Interviewer: The target is a bacterial DUF4440 domain-containing protein, with this sequence: MHSDTVKQQLIQLEQLLVQPATRLSAELLNRYLADDFYEIGASGRCFGKADVLERQPTEAPPVITQQDFECRVLADGLAQLTYRATIQRADDNSPSYSVRSSLYRFDGEKWQMVFHQGTACNPF

The starting design is a 79-residue minibinder: SKSDEDDERDSYLQYLFKKLKKGEKLTKKELLKLAKALTKALKKGIEFAKKMENGPELIKIFEKQYKAQMKKIKKQLAQ

The two are predicted to dock like this:
């Protein structure tokens, strides 16, 4: 599997997983989040797959930008995607800035997100 | 920042969506608000899916979910 192909696949998955329509879909969330999925939020709060499946639409969903994607294939079937993100909520004067890291594992058929962490950072 | 990317508990639409999924009765105003939000989510999802290699499959999944949700809304509106 070619590294550039893996990078593009994982970028597309990362972008798919932030779409409101995907967040409403138990089918897609179950498909693309590993059963052992684990997330550490910027506040230090930790979430599992069940927590993500219970999160759902907001009246004013945040505007999320994602840029500067990098992909590292760490082992056969294991890759890391890193990027910088902004999150602009409707009731905030300015966006929050963070660096994000996701780990993806190939299950023999598809890639699934196993881990996600956001870390607050200075504006860019 | 007081919250991370998943502060969804404050969403009125989340409340309405959960009630609809449980089969609880919604008012006409609530049903129309939910329908508008679901339609907006579908349109954005389709727009994104067109960029993906498996876009046609994603669009079918989004549309199937949307149709199922709208059927529940339409059923309550007819009552």
């Amino acid at each position: 599997m070619h590294s550039d192909t893996v990078k593009q696949q994982l970028i597309q998955l990362e972008q798919l997983l932030v779409q409101p329509a995907t967040r409403l879909s138990a089918e897609l969330l179950n498909r693309y989040l590993a059963d052992d999925f684990y997330e550490i939020g910027a506040s230090g709060r930790c979430f599992g797959k069940a927590d993500v499946l219970e999160r759902q639409p907001t009246e004013a969903p945040p505007v999320i930008t994602q840029q500067d994607f990098e992909c590292r294939v760490l082992a056969d079937g294991l890759a890391q995607l890193t990027y910088r993100a902004t999150i602009q909520r409707a009731d905030d004067n300015s966006p929050s800035y963070s660096v994000r890291s996701s780990l993806y594992r190939f299950d023999g058929e598809k890639w699934q997100m196993v881990f996600h962490q956001g870390t607050a950072c200075n504006p860019f | 920042s007081k919250s991370d990317e998943d502060d969804e508990r404050d969403s009125y639409l989340q409340y309405l969506f959960k009630k609809l999924k449980k089969g609880e009765k919604l008012t006409k105003k609530e049903l129309l608000k939910l329908a508008k939000a679901l339609t907006k989510a579908l349109k954005k999802g389709i727009e994104f899916a067109k960029k993906m290699e498996n876009g046609p499959e994603l669009i079918k999944i989004f549309e199937k979910q949307y149709k199922a949700q709208m059927k529940k809304i339409k059923k309550q509106l007819a009552q």

Where do the two meet?

Designer: The binder's three helices cover a site that includes target L16, P20, A21, L24 and L28, along with the stretch from target Q56 to E59. Its N-terminal loop reaches toward target F47. Every structure and binding verdict here comes from computation rather than experiment.

Interviewer: With the start as the current lead, what does E8->N + F62->N do?

Designer: Binder E8, in helix 1, has no steady target contact, while F62, in helix 3, rests against target A21 and L28. Predicted binding is far weaker. No reliable pose emerges, so there are no new contacts to read. Losing the hydrophobic ring is a plausible cause, though the two mutations are not separated.

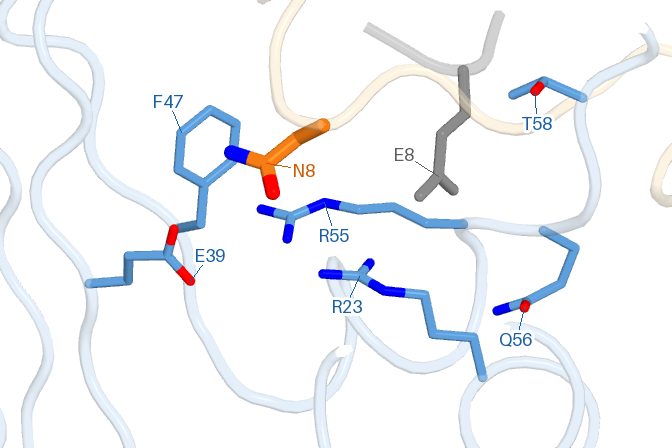
E8->N laid onto the earlier pose, with the old side chain gray, the new one orange, and target residues including E39, R55 and Q56 blue. The close-ups each come from a single predicted structure, whose polar contacts are dashed; the text counts only contacts that most of the models share.

Interviewer: How about R9->S + T27->S?

Designer: Neither binder R9, in helix 1, nor T27, in a loop, holds a steady contact. The candidate ranks about the same. S9 only grazes target R89 and S27 stays free, so little seems to be gained or lost.

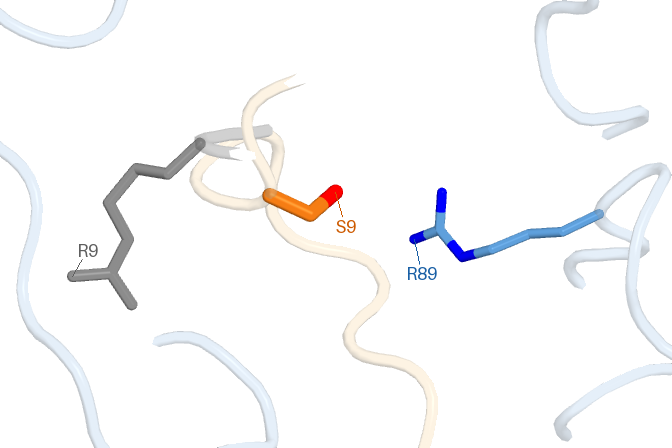
R9->S near target R89, with the old binder laid onto the new pose.

Interviewer: And Q69->Y?

Designer: Binder Q69, in helix 3, just brushes target L24. Predicted binding is essentially unchanged. Tyrosine makes the same marginal contact, so its larger surface apparently goes unused in this candidate.

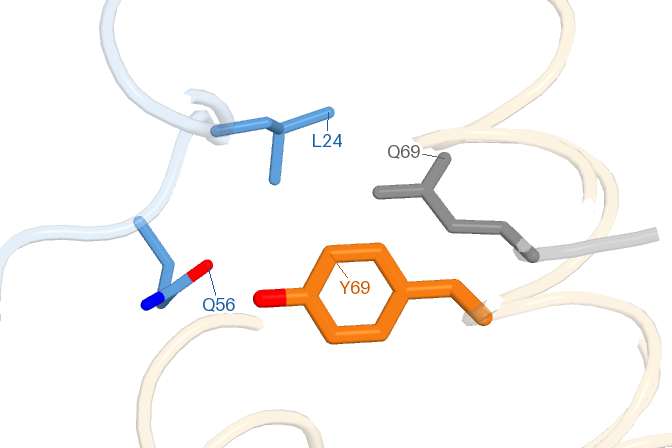
Q69->Y with target L24 and Q56.

Interviewer: What happens with F62->T?

Designer: This replaces the binder's ring against target A21 and L28. The candidate is expected to be a far weaker binder, and it has no dependable pose. Threonine is short and partly polar, and probably cannot cover that hydrophobic patch.

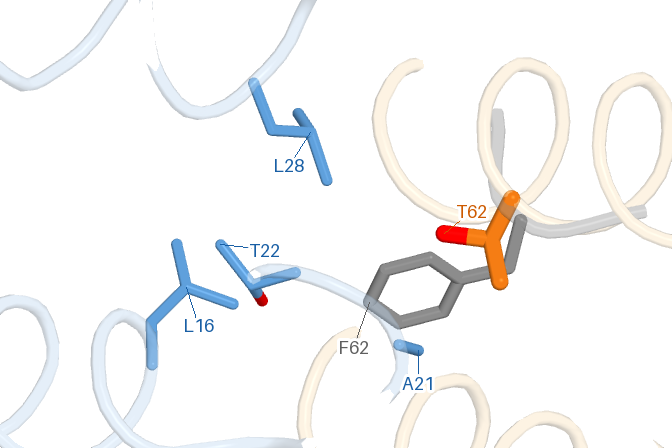
F62->T with target L16, A21, T22 and L28.

Interviewer: What does L38->K do?

Designer: Binder L38, in helix 2, lightly touches target L24. The mutation is predicted to diminish binding. Lysine forms a hydrogen bond to target Q56, but binder L13 loses its packing against target P57. A charge beside the nonpolar contacts may disturb them more than the new bond repays.

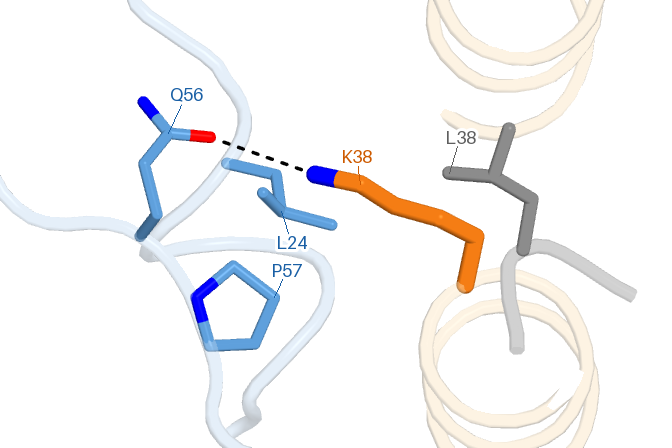
L38->K with target L24, Q56 and P57.

Interviewer: How does F62->A fare?

Designer: The binder side chain lying on target A21 and L28 shrinks to a methyl group. This ranks far lower, with no trustworthy pose. Alanine is nonpolar too, which suggests that the position needs bulk as well as hydrophobicity.

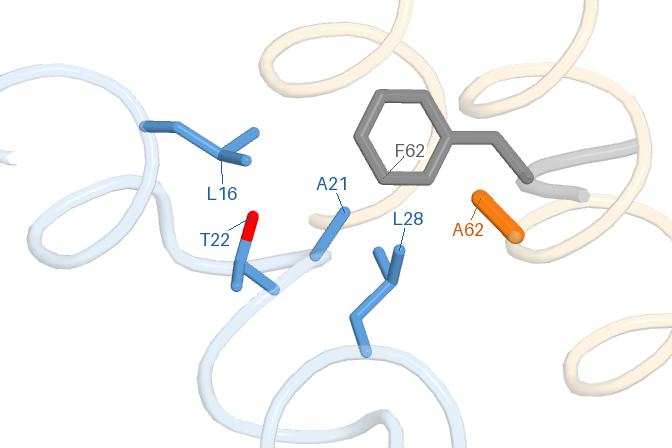
F62->A with target L16, A21, T22 and L28.

Interviewer: What about E8->D + Q65->S?

Designer: Binder E8 has no regular partner, and Q65, in helix 3, leans on target S25. The pair ranks level with the current lead. S65 hydrogen-bonds to the backbone of target L24, while binder L13 comes off target P57 and binder M52 off target L16. The gain and losses may cancel.

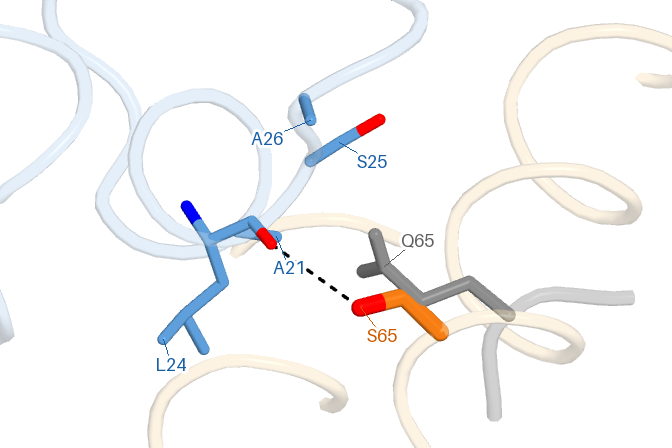
Q65->S with target A21, L24, S25 and A26.

Interviewer: And E5->W?

Designer: Binder E5, in the N-terminal loop, forms a salt bridge with target R100. The swap is predicted to destabilize the complex. Tryptophan settles on target V18 and R23 instead, and binder L13 and F17 both lose their packing on target P57. The new contacts seem too little to cover those losses and the missing salt bridge.

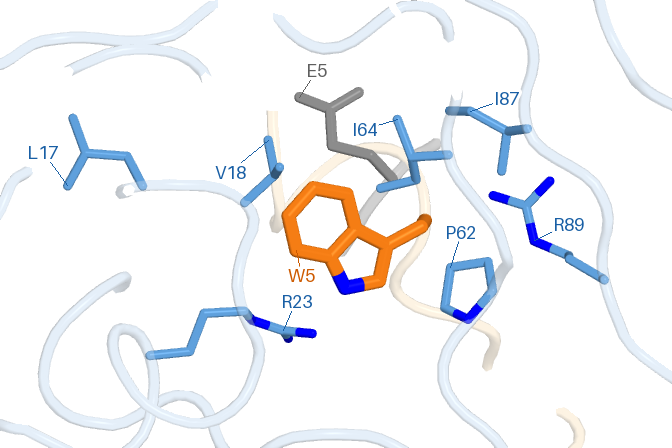
E5->W with target residues including L17, V18 and R23.

Interviewer: Where does Q14->K + E53->Y land?

Designer: Binder Q14, in helix 1, hydrogen-bonds to the backbone of target E54 and lies against target Q56. Binder E53, in a loop, skims target Q12. The candidate ranks lower. K14 keeps the packing without the bond, and Y53 still only skims Q12. The lost bond may matter, but either mutation could be responsible.

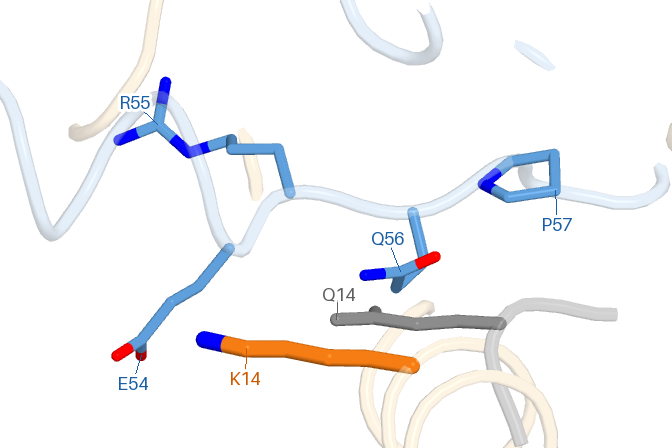
Q14->K with target E54, R55, Q56 and P57.

Interviewer: What comes of Q14->G + F62->A?

Designer: These remove the binder side chains that meet target E54 and Q56, and target A21 and L28, respectively. Predicted binding is much weaker, and the binder cannot be placed reliably. F62->A does that alone, so the glycine's effect cannot be read.

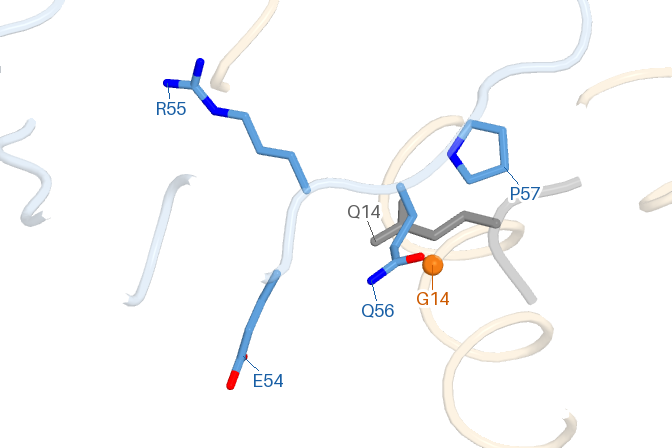
Q14->G with target E54, R55, Q56 and P57.

Interviewer: And F62->A + Q65->S?

Designer: Binder F62 and Q65 sit a helical turn apart, covering target A21, L28 and S25. The pair is predicted to destabilize the complex severely, leaving no credible pose. Serine evidently does not make up for the missing ring.

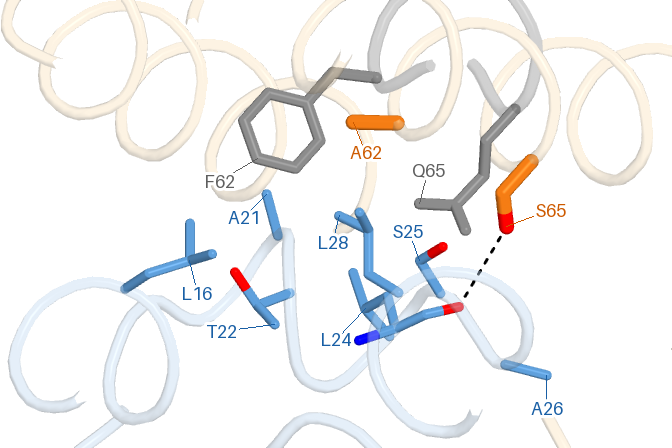
F62->A + Q65->S with target residues including A21, L24, S25 and L28.

Interviewer: What about E5->D + F62->A?

Designer: Binder E5 pairs with target R100, and binder F62 covers target A21 and L28. This candidate ranks far below the current lead, again without a dependable pose. Aspartate preserves the charge, and the loss of F62 is probably explanation enough.

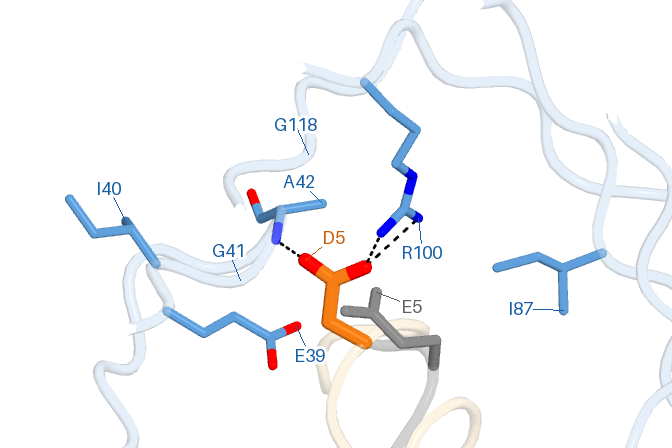
E5->D with target residues including E39, G41 and R100.

Interviewer: What does Q65->D do?

Designer: Binder Q65 rests on target S25. The mutation is predicted to boost binding, and this candidate becomes the current lead. Aspartate keeps the packing and adds a hydrogen bond to S25, plausibly because a short carboxylate is a well-placed acceptor there. Salt bridges also appear from binder D7 to target R45 and from binder K64 to target E27, and these may contribute.

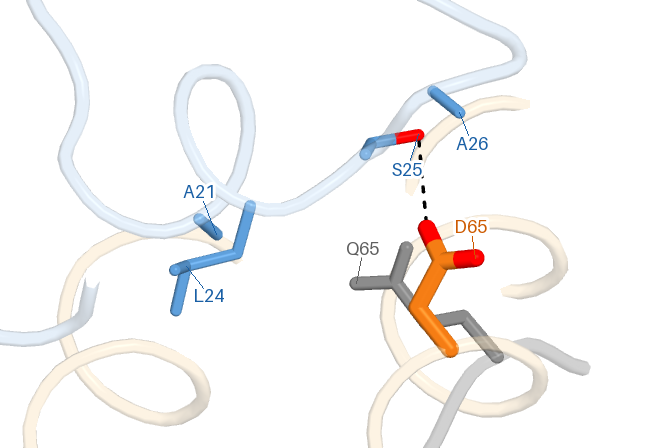
Q65->D with target A21, L24, S25 and A26.

Interviewer: With D65 carried forward, how does S1->G fare?

Designer: S1, at the binder's N-terminus, hydrogen-bonds to target E39. Predicted binding stays about the same. Glycine only brushes target E39 and H116, so that bond appears dispensable. The current lead keeps its serine.

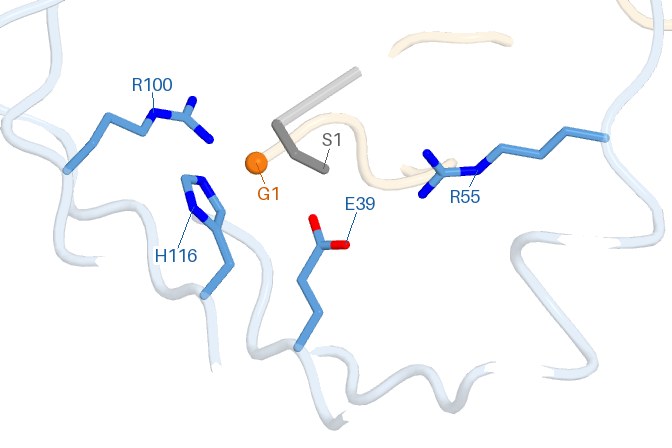
S1->G with target E39, R55, R100 and H116.

Interviewer: And K2->L + Q69->Y?

Designer: Binder K2, in the N-terminal loop, lies against target V18 and I64, with its positive charge near target R23. Binder Q69 has no steady contact in the current lead. The candidate is expected to be a stronger binder, and both mutations are kept.

L2 nestles against target L17, R23, F37 and V52, with backbone hydrogen bonds to R23 and E39. Y69 packs against target L24 and hydrogen-bonds to its backbone. Binder S1 and S3 gain backbone bonds to target R23 and E39, respectively, and binder L38 closes onto target L24. Relief of charge repulsion and added packing may both help. Q69->Y alone is neutral in the starting design, but that background differs, so the credit stays with the pair.

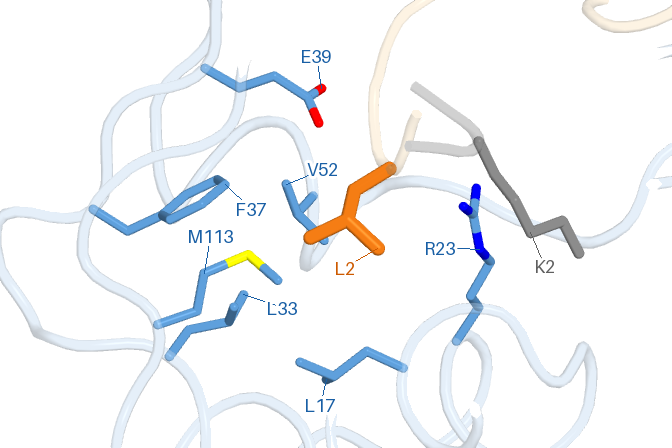
K2->L with target residues including L17, R23, F37 and V52, the old binder laid onto the new pose.

Interviewer: From there, what happens with R9->K + F17->T?

Designer: Both are in helix 1. Binder R9 now forms salt bridges with target D91 and D92, close to the like charge of target R89. Binder F17 contacts target L24, Q56 and P57. Predicted binding is weaker. Neither replacement holds a steady contact, and binder L2, S3 and D10 lose interactions with target R23, E39 and T58, respectively. The cost could come from the salt bridges, the aromatic packing or both.

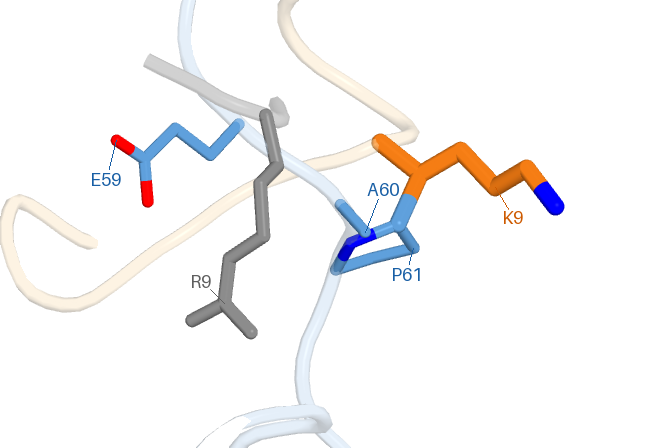
R9->K with target E59, A60 and P61, the old binder laid onto the new pose.

Interviewer: How about L38->A + F62->M?

Designer: Binder L38 sits against target L24, and binder F62 against target A21 and L28. The pair is predicted to diminish binding sharply. Methionine still reaches both partners, but A38 loses contact. Binder L58 also leaves target L28, and binder S1 loses its bond to target R23. Some contacts appear elsewhere, such as binder M52 on target L16. Thinner hydrophobic packing is a likely cause, though neither mutation can take the blame alone.

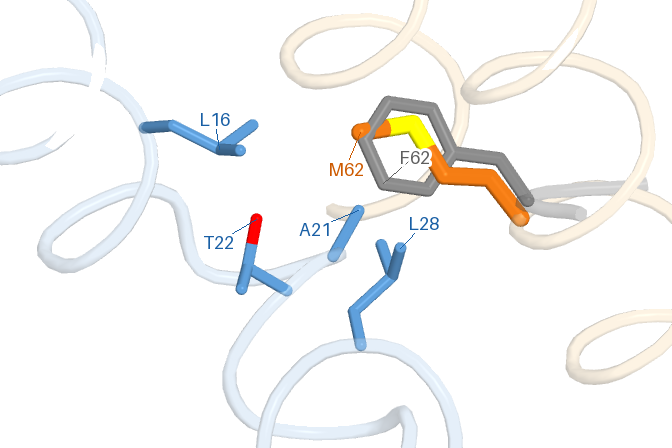
F62->M with target L16, A21, T22 and L28.

Interviewer: What does L13->F + K44->D do?

Designer: Binder L13, in helix 1, lies along target T58 and E59, while K44, in helix 2, grazes target Q19. The candidate ranks higher and becomes the current lead. F13 keeps both contacts and also reaches target P57, whereas D44 remains marginal. Binder D7 gains packing on target R89, and binder L2 loses its packing on target R23. A ring against proline is an attractive explanation, but the mutations are not isolated.

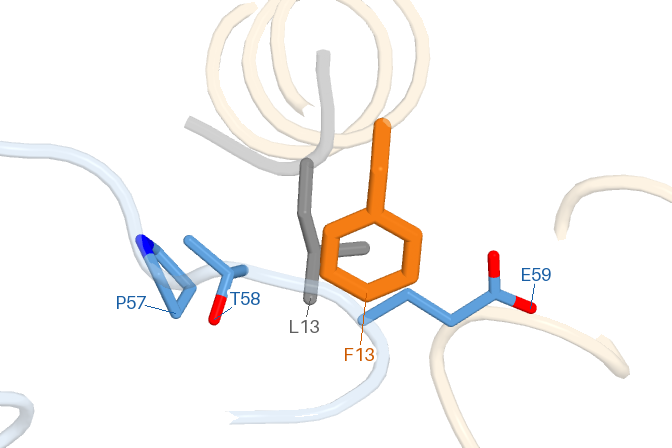
L13->F with target P57, T58 and E59.

Interviewer: And E53->N + I61->D?

Designer: Binder E53 has only slight contact with target Q12, and I61, in helix 3, presses on target E27 and L28. This is expected to be a weaker binder. N53 changes little at the interface. D61 still touches L28 and gains a salt bridge to target R31, but sits near the negative charge of E27. Repulsion and lost hydrophobic surface may outweigh the bridge.

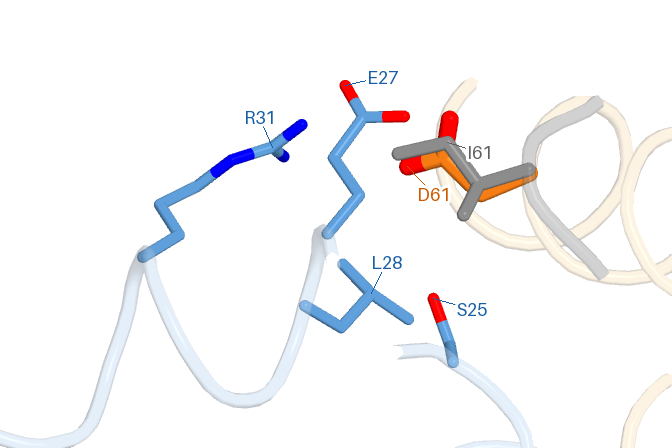
I61->D with target S25, E27, L28 and R31.

Interviewer: Which design ranks highest overall?

Designer: The one carrying K2->L + L13->F + K44->D + Q65->D + Q69->Y. Its predicted binding is far stronger than the start's, and its interface is modelled with confidence.

Its sequence is: SLSDEDDERDSYFQYLFKKLKKGEKLTKKELLKLAKALTKALKDGIEFAKKMENGPELIKIFEKDYKAYMKKIKKQLAQ

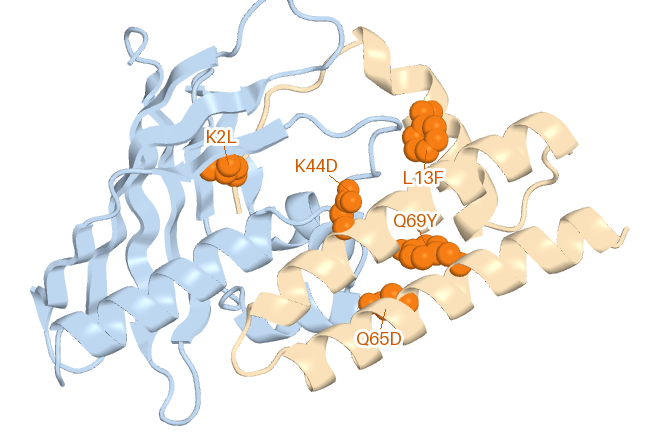
The whole final complex, with the target pale blue, the binder pale orange and side chains that differ from the start as orange spheres.

Interviewer: So what does this target want from a binder?

Designer: The predictions favor a well-filled hydrophobic center. The clearest case is phenylalanine at binder position 62, over target A21 and L28, flanked by binder L58 and I61. Binder F17, L38 and Y69 gather around target L24, and binder F13 and F17 meet target P57. Leucine at binder position 2 appears to suit the neighborhood of target R23 better than lysine, although the evidence for L2, F13, F17, I61 and Y69 comes from paired mutations.

Around that center, they favor matched polar groups: aspartate at binder position 65 for target S25, probably glutamine at 14 for the target backbone, and probably arginine at 9 for target D91 and D92. They disfavor small or polar residues at binder position 62, lysine at 38, tryptophan at 5 and, less certainly, aspartate at 61 beside target E27. A new hydrogen bond or salt bridge looks most useful when the packing around it survives.